Designing an antibody Fv against a Chryseobacterium four helix bundle protein

The target is a four helix bundle protein from Chryseobacterium: MRDYKRYETWKMTHELVKEIYTISENFPKSELFGLTSQIRRASVSTPTNIAEGCGRSTDKEFARFLEISIGSTNETEYLLFLACDLGFCSEDNLLYLNPKLNIVRQKLIQLRKRLLNNN

The starting Fv, with its heavy (HC) and light (LC) chains each numbered sequentially: VH: QVQLVQSGAEVKKPGSSVKVSCKASGYTFTLHSINWVRQAPGQGLEYLGIIFLKLDRTNYNEKFKGRVTITADKSTSTAYMELSSLRSEDTAVYYCARNPYRPGGGGQGFAVWGQGTMVTVSS VL: DVVMTQSPLSLPVTLGQPASISCRSSQSLQNSMGINSLYWFQQRPGQSPRRLIYQAFNRASGVPDRFSGSGSGTDFTLKISRVEAEDVGVYYCMQQFLLPYTFGQGTKLEIK

This is the structural model for those sequences.
Amino acid sequence: MRDYKRYETWKMTHELVKEIYTISENFPKSELFGLTSQIRRASVSTPTNIAEGCGRSTDKEFARFLEISIGSTNETEYLLFLACDLGFCSEDNLLYLNPKLNIVRQKLIQLRKRLLNNN
Amino acid sequence: QVQLVQSGAEVKKPGSSVKVSCKASGYTFTLHSINWVRQAPGQGLEYLGIIFLKLDRTNYNEKFKGRVTITADKSTSTAYMELSSLRSEDTAVYYCARNPYRPGGGGQGFAVWGQGTMVTVSS
Amino acid sequence: DVVMTQSPLSLPVTLGQPASISCRSSQSLQNSMGINSLYWFQQRPGQSPRRLIYQAFNRASGVPDRFSGSGSGTDFTLKISRVEAEDVGVYYCMQQFLLPYTFGQGTKLEIK
Repeated sequence: MRDYKRYETWKMTHELVKEIYTISENFPKSELFGLTSQIRRASVSTPTNIAEGCGRSTDKEFARFLEISIGSTNETEYLLFLACDLGFCSEDNLLYLNPKLNIVRQKLIQLRKRLLNNN
Repeated sequence: QVQLVQSGAEVKKPGSSVKVSCKASGYTFTLHSINWVRQAPGQGLEYLGIIFLKLDRTNYNEKFKGRVTITADKSTSTAYMELSSLRSEDTAVYYCARNPYRPGGGGQGFAVWGQGTMVTVSS
Repeated sequence: DVVMTQSPLSLPVTLGQPASISCRSSQSLQNSMGINSLYWFQQRPGQSPRRLIYQAFNRASGVPDRFSGSGSGTDFTLKISRVEAEDVGVYYCMQQFLLPYTFGQGTKLEIK
């Protein structure tokens, strides 16, 4: 059984979720069940799918959950862009978070590739 | 007109510290990041780090771990870069640069550069 | 850190002739929306760097149309269609995909 807490990528996504919650606290109250909810769900999905994949018995199954985590990372990136385009967050938030999203995506892709090549 | 005006040249002894200032004008200081880059004589550009002014966050090039500190005084629209434990290889021109943002998911690069500050470390 | 590798490092060119500078990154600089975080700067002798190209192919304001950028992912090119005397200097690529940002080694453009 894999321990998801040993993956540096999981640790990075966990911290990224906390950043998303902090930033989205400043979104308009009218968005509580709109964009705020959406970006929080997308960002949480990344580490939760890593954790679920670690409980799977094969590398192929784990790789399948990492694919979902990659997609959730892309969704988070888009929703953050949208939030700033709508004026809900600042340029500094994008410049600060985009590199973090980029390294998370890269590491998820690399991990998934390694798992599939071992088969 | 967006401008970044840096402090004047400095001559320092090894083991000391230097603090270079970068005064911004022509825009809302806290809405944009300030980056620091250096260039040793005859050499290429080397990135030092960034301050995200609204977030009060910094990120440093690990090559300079523990020696570089980037700060800002929002009341004077001035960013600072301090390099400690100076060595002769720290002799360089130090630049500040502003990285504006535009919609489309990325920074626009260093659109405005300061004039540079020569720091000479001599024994 | 993302390694940026430029070639050539020295580029002698005859006035009026084209010039081309390559920049390669150790990993893709393209995000999920297709944006490449690759930038080109020119540094004339004795001056601060000047932004030429942002996000791989967009010319900065005030940059002559003889400068163009192309490429994606890991391979990028800066082209000067007809080199002029004022183009002498050192050209740098830079990535803003990951922190810390990193530069290529520079390409010194000289007139033969």

All structures here are computed, and every effect on binding is estimated from those models rather than measured.

Trial 1 makes LC F97T in CDR-L3 of the starting Fv, which is expected to reduce affinity. The phenylalanine lies against target N102 and hydrogen bonds to it through the backbone. With threonine the Fv docks differently, and the residue only grazes target L95. A large side chain may be needed to seat this loop. The starting Fv remains the working design.

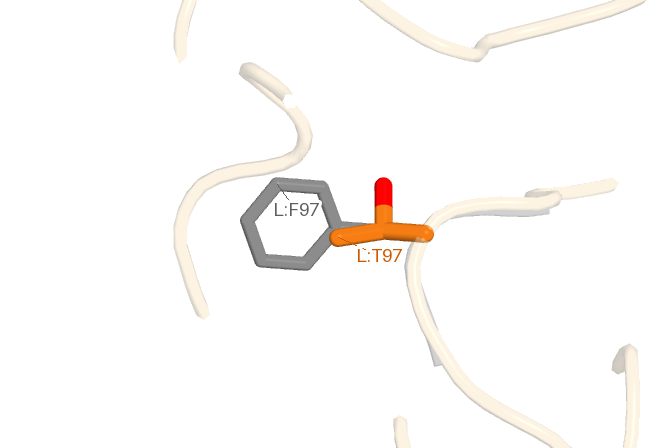
LC F97T, with the old binder laid onto the new pose, the old side chain gray and the new one orange; target residues, blue in close-ups, are too distant to draw here. Here and below, any dashes link polar atoms that lie close in one sampled model; the text goes by what most predictions agree on, which may be fewer bonds.

Trial 2 pairs HC F52E in CDR-H2 with HC G104D in CDR-H3, and is expected to hurt badly. HC F52 covers target L95 and Y96, while HC G104 just brushes target F81. The variant cannot be placed reliably on the target. Burying a carboxylate in a hydrophobic patch is a plausible cause, but either edit could be responsible.

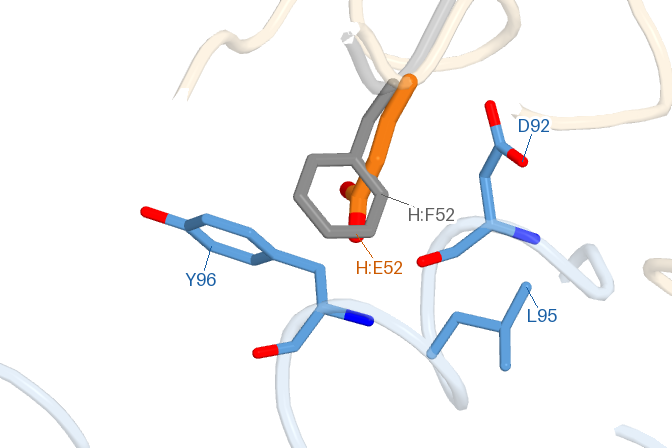
HC F52E, overlaid on the earlier pose, with target D92, L95 and Y96.

Trial 3 tries HC F52K alone, and a sharp drop in affinity is expected. Again no dependable binding mode emerges. Although target D92 is nearby, a flexible, positive side chain apparently cannot replace the ring against target L95 and Y96.

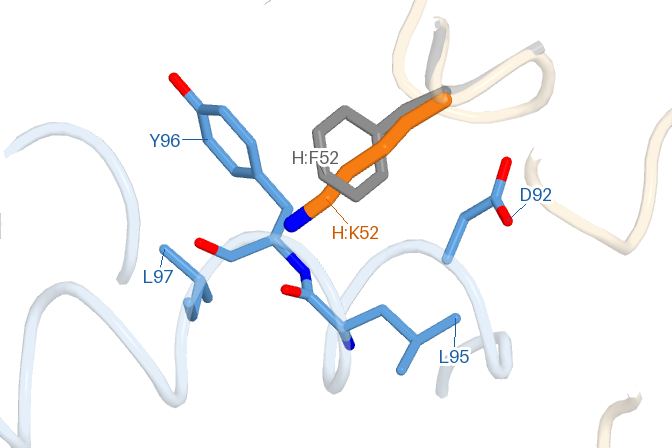
HC F52K, overlaid on the earlier pose, with target D92, L95, Y96 and L97.

Trial 4, HC N99G in CDR-H3, is expected to reduce affinity greatly. The asparagine makes only marginal contact with target L95, yet without it the docking becomes uncertain. That contact hardly explains the result; glycine may leave the base of the loop too flexible.

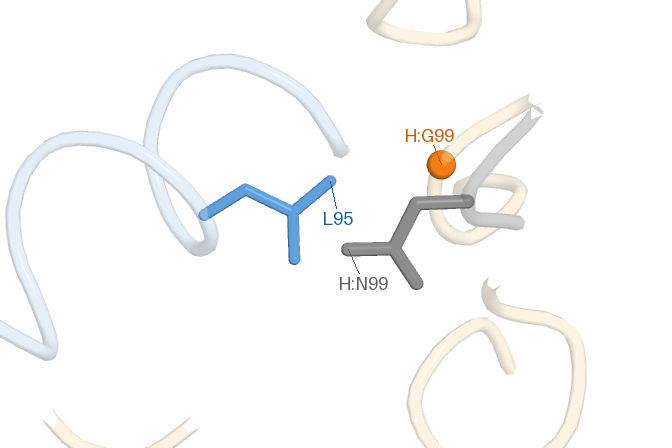
HC N99G, overlaid on the earlier pose, with target L95.

In trial 5, LC L98S in CDR-L3 is expected to hurt. Leucine rests on target N102 and I103, whereas serine only skims target L95 in an altered binding mode. A small polar group probably offers too little surface to hold this stretch of helix.

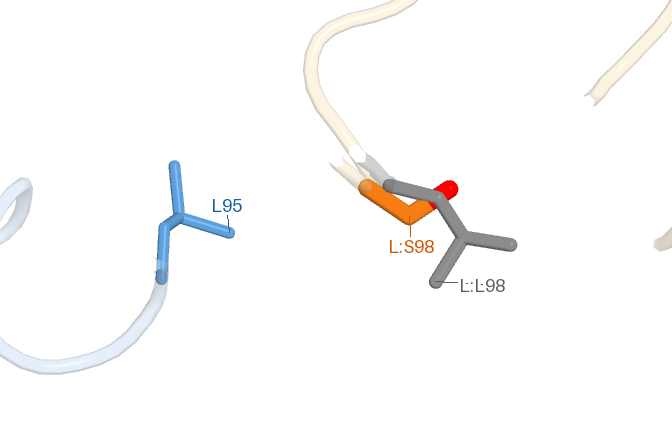
LC L98S and target L95, with the old binder laid onto the new pose.

Trial 6 makes HC L53I in CDR-H2, with little change in affinity expected. The leucine's backbone hydrogen bond to target D92 fades to a light touch. HC K54 also stops packing against target D92, and LC S32 loses its backbone bond to target E77. These losses seem tolerable, but the edit is not kept.

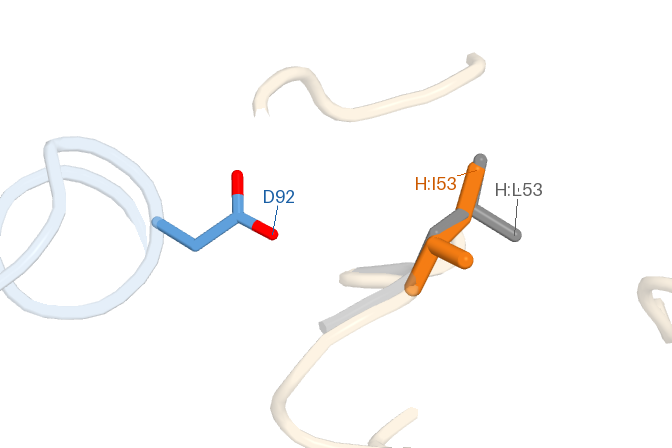
HC L53I beside target D92.

Trial 7, HC L31D in CDR-H1, is expected to enhance affinity. Leucine sits at the fringe of target E91 and D92, and aspartate only just reaches target E91, so the contacts do not explain the gain. A polar residue may simply suit this edge position better. The edit enters the working design.

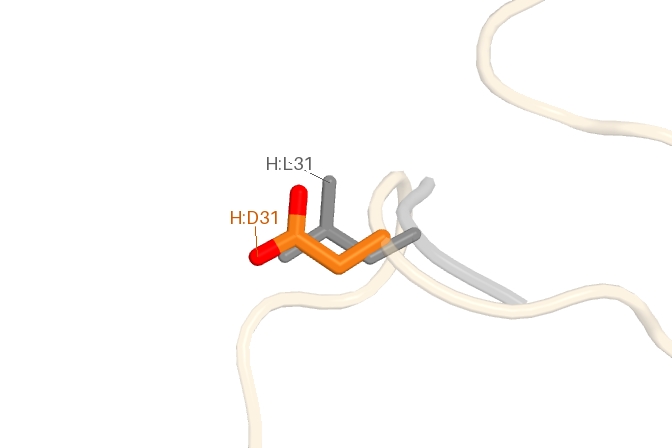
HC L31D, with no target residue near enough to draw.

Trial 8 combines HC P103H and HC G107L in CDR-H3, and is expected to help a great deal. Proline scarcely meets target D85, while histidine lies against it and hydrogen bonds to its backbone. Leucine turns glycine's glancing contact with target L95 into real packing, and HC Y101 gains a hydrogen bond to target D85. Both hydrophobic burial and the polar contacts could contribute, and this trial cannot separate them. Both edits are carried forward.

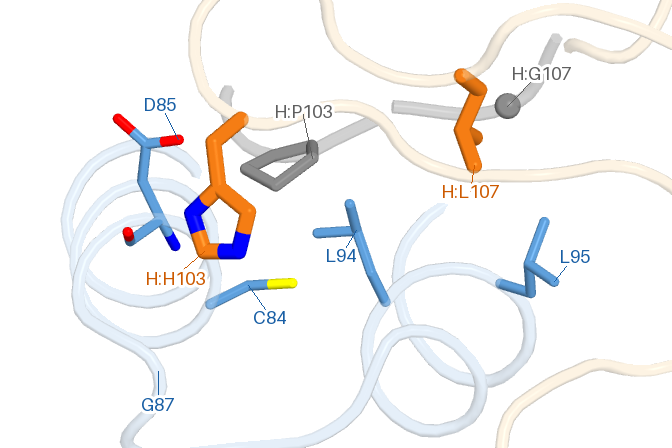
HC P103H and HC G107L among target C84, D85, G87, L94 and L95.

Trial 9 puts LC Q27S and LC S32E into CDR-L1, and is expected to reduce affinity severely. LC position 27 only brushes target Q106 with either residue. LC S32 packs against target N74 and bonds to target E77 through both backbone and side chain. Glutamate stays against target N74 and bonds to it, but lets go of target E77, plausibly through crowding or charge repulsion. Packing is also lost between HC K54 and target S90, and between LC M33 and target Y78. Neither edit is tested alone, and neither is kept.

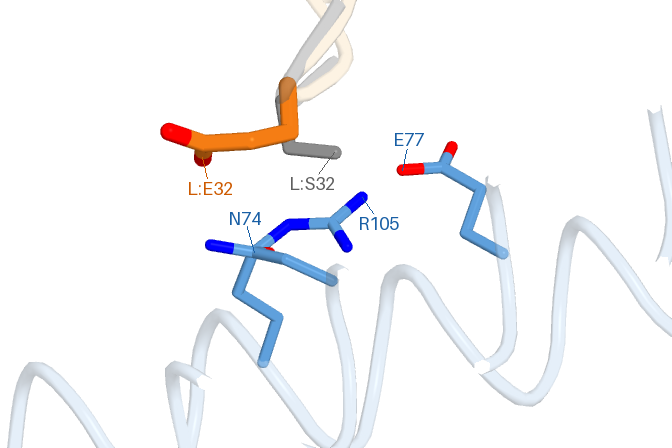
LC S32E with target N74, E77 and R105.

In trial 10, HC H32Y in CDR-H1 together with LC S32N is expected to hurt heavily. The histidine touches and hydrogen bonds to target E91, and the serine engages target N74 and E77. The variant yields no trustworthy complex. Both replacements are larger and may not fit these polar sites, though the blame cannot be divided.

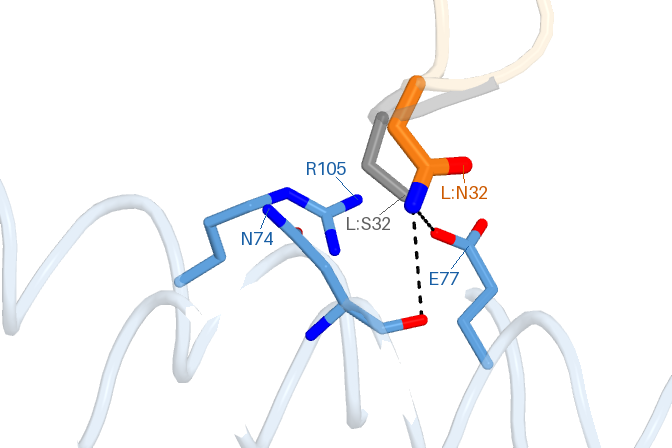
LC S32N with target N74, E77 and R105.

Trial 11 tests HC L107V with LC F97Y, and predicted affinity stays about level. Valine still lies against target L95. Tyrosine keeps the packing and backbone bond at target N102 and adds a hydrogen bond to target R105. Both conservative swaps seem to preserve what matters, but with no net gain the working design stands.

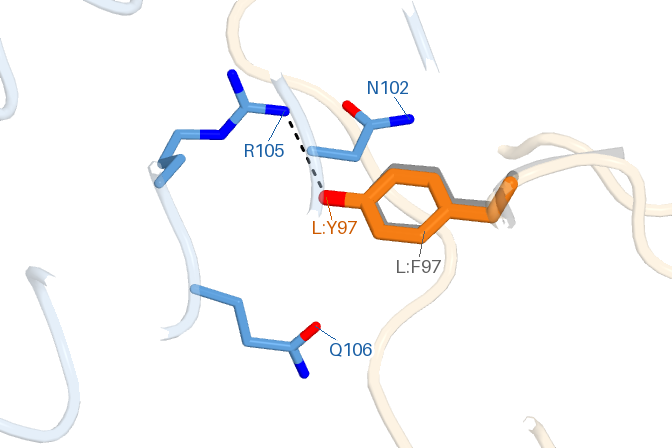
LC F97Y with target N102, R105 and Q106.

Trial 12, HC F52R plus HC L107D, is expected to cost a great deal of affinity. In the working design HC F52 covers target D92, L95 and Y96, and HC L107 also presses on target L95. With both charged, no reliable pose is found. The surface around target L95 probably needs nonpolar partners, though each edit's share is unknown.

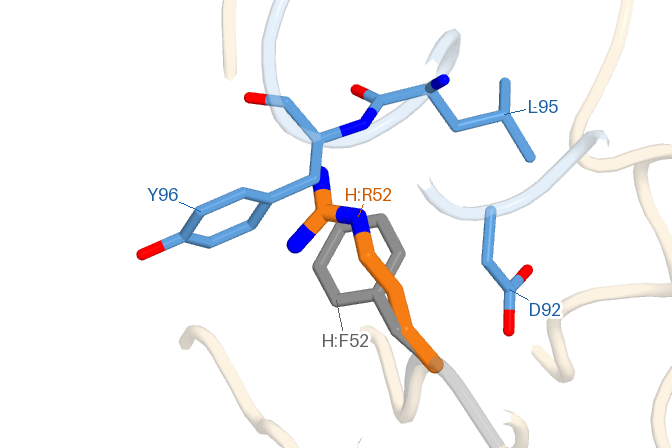
HC F52R, overlaid on the earlier pose, with target D92, L95 and Y96.

Trial 13 makes LC N31S and LC M33I in CDR-L1, a pair expected to reduce affinity. Both original residues lean on target E77. Serine hardly reaches it, and isoleucine retains only methionine's contacts with target Y78 and F81. HC K54 also comes away from target S90. The shorter reach of one or both side chains may be the problem.

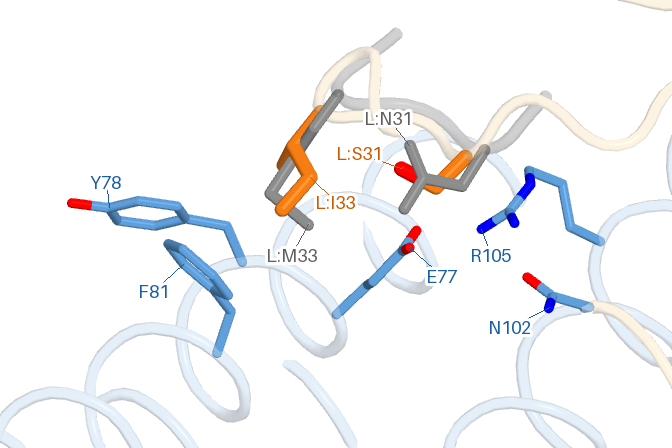
LC N31S and LC M33I with target E77, Y78, F81, N102 and R105.

In trial 14, HC P100S in CDR-H3 is expected to help. Neither residue does more than graze target E91, but the surroundings shift. HC S33 gains a backbone hydrogen bond to target E91, HC N99 settles onto target L95, and HC Y101 bonds to the backbone of target C84. In exchange, target D85 loses a hydrogen bond from HC Y101 and packing from HC H103, and HC K54 leaves target S90. Removing proline's constraint may let the loop fit better. The working design takes this edit.

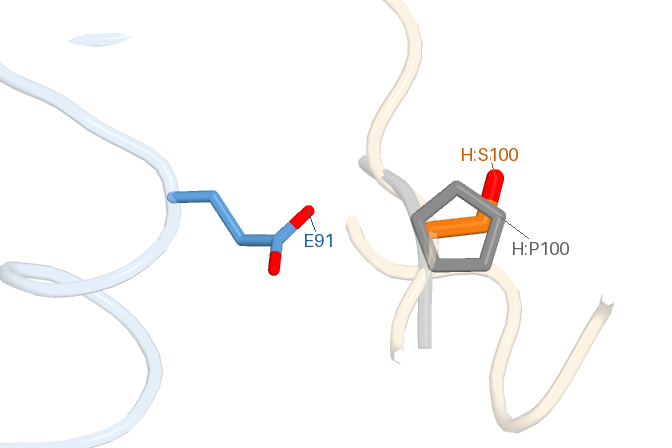
HC P100S near target E91.

Trial 15, LC Y101M in CDR-L3, is expected to be roughly neutral. Both side chains sit at the margin of target L95, which may explain the tolerance. LC Q96 gains packing on that same leucine without evident benefit, and the tyrosine stays.

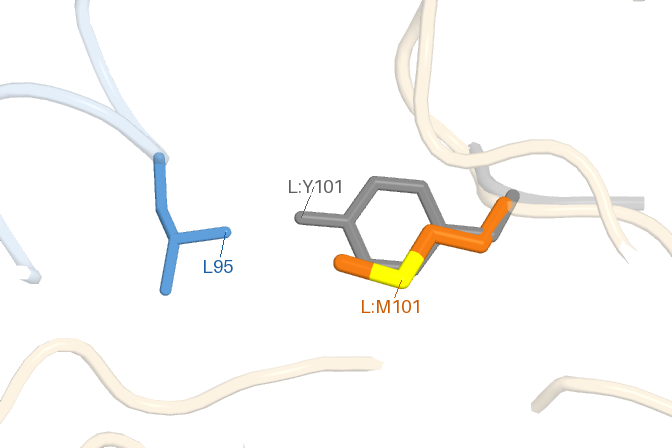
LC Y101M near target L95.

Trial 16 makes LC S32G, which is expected neither to help nor to hurt. Glycine gives up the packing on target N74 and the side-chain bond to target E77, but keeps the backbone bond to the latter. The hydroxyl therefore looks dispensable, and small size may matter more. Serine is retained.

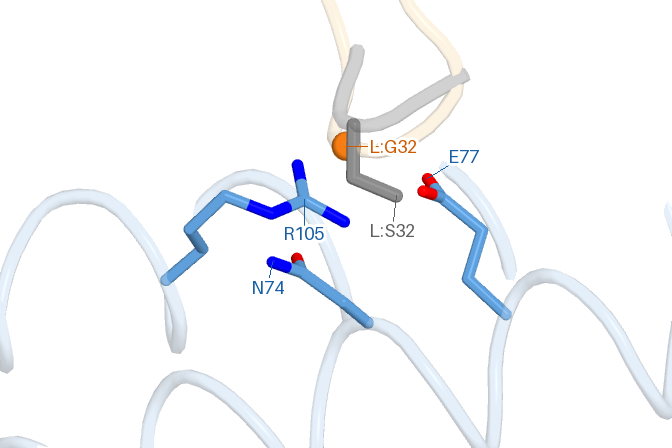
LC S32G with target N74, E77 and R105.

Trial 17 is the reversion HC H103P, and predicted affinity is about unchanged. Histidine's hydrogen bonds to the backbone of target C84 and D85 give way to proline packing on target D85. This suggests that HC G107L supplies much of the gain in trial 8, although the loop now also carries HC P100S. Histidine stays.

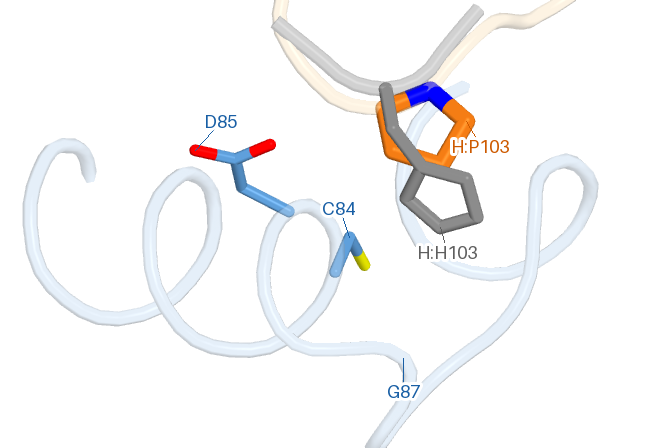
HC H103P with target C84, D85 and G87.

The best design overall is the one from trial 14, carrying HC L31D, P100S, P103H and G107L. Its interface is modelled with confidence, and it is expected to bind far better than the starting Fv.

Its sequence: VH: QVQLVQSGAEVKKPGSSVKVSCKASGYTFTDHSINWVRQAPGQGLEYLGIIFLKLDRTNYNEKFKGRVTITADKSTSTAYMELSSLRSEDTAVYYCARNSYRHGGGLQGFAVWGQGTMVTVSS VL: DVVMTQSPLSLPVTLGQPASISCRSSQSLQNSMGINSLYWFQQRPGQSPRRLIYQAFNRASGVPDRFSGSGSGTDFTLKISRVEAEDVGVYYCMQQFLLPYTFGQGTKLEIK

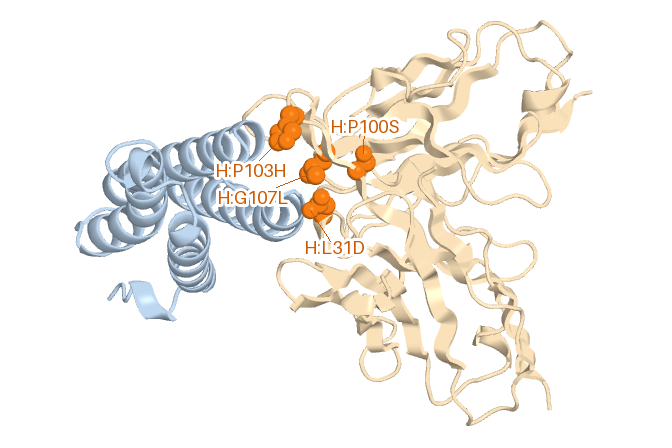
The whole final complex, with the target pale blue, the binder pale orange and side chains that differ from the start as orange spheres.

The predictions favor a binder that surrounds target L94, L95 and Y96 with nonpolar side chains: an aromatic ring at HC 52, and leucine or valine at HC 107. Further along that helix, they favor phenylalanine or tyrosine at LC 97 against target N102, and leucine at LC 98 against target I103. Around target E77, Y78 and F81, the preferred arrangement is a small residue at LC 32 flanked by LC N31 and M33. Near target E91 and L95, the models prefer aspartate to leucine at HC 31, serine to proline at HC 100 and asparagine to glycine at HC 99, and the best design keeps HC H32 bonded to target E91. HC 53, HC 103 and LC 101 tolerate the swaps tried.

The predictions argue against charge at HC 52 and small polar residues at LC 97 or 98. On the weaker evidence of paired edits, they also disfavor charge at HC 107 and larger side chains at LC 32.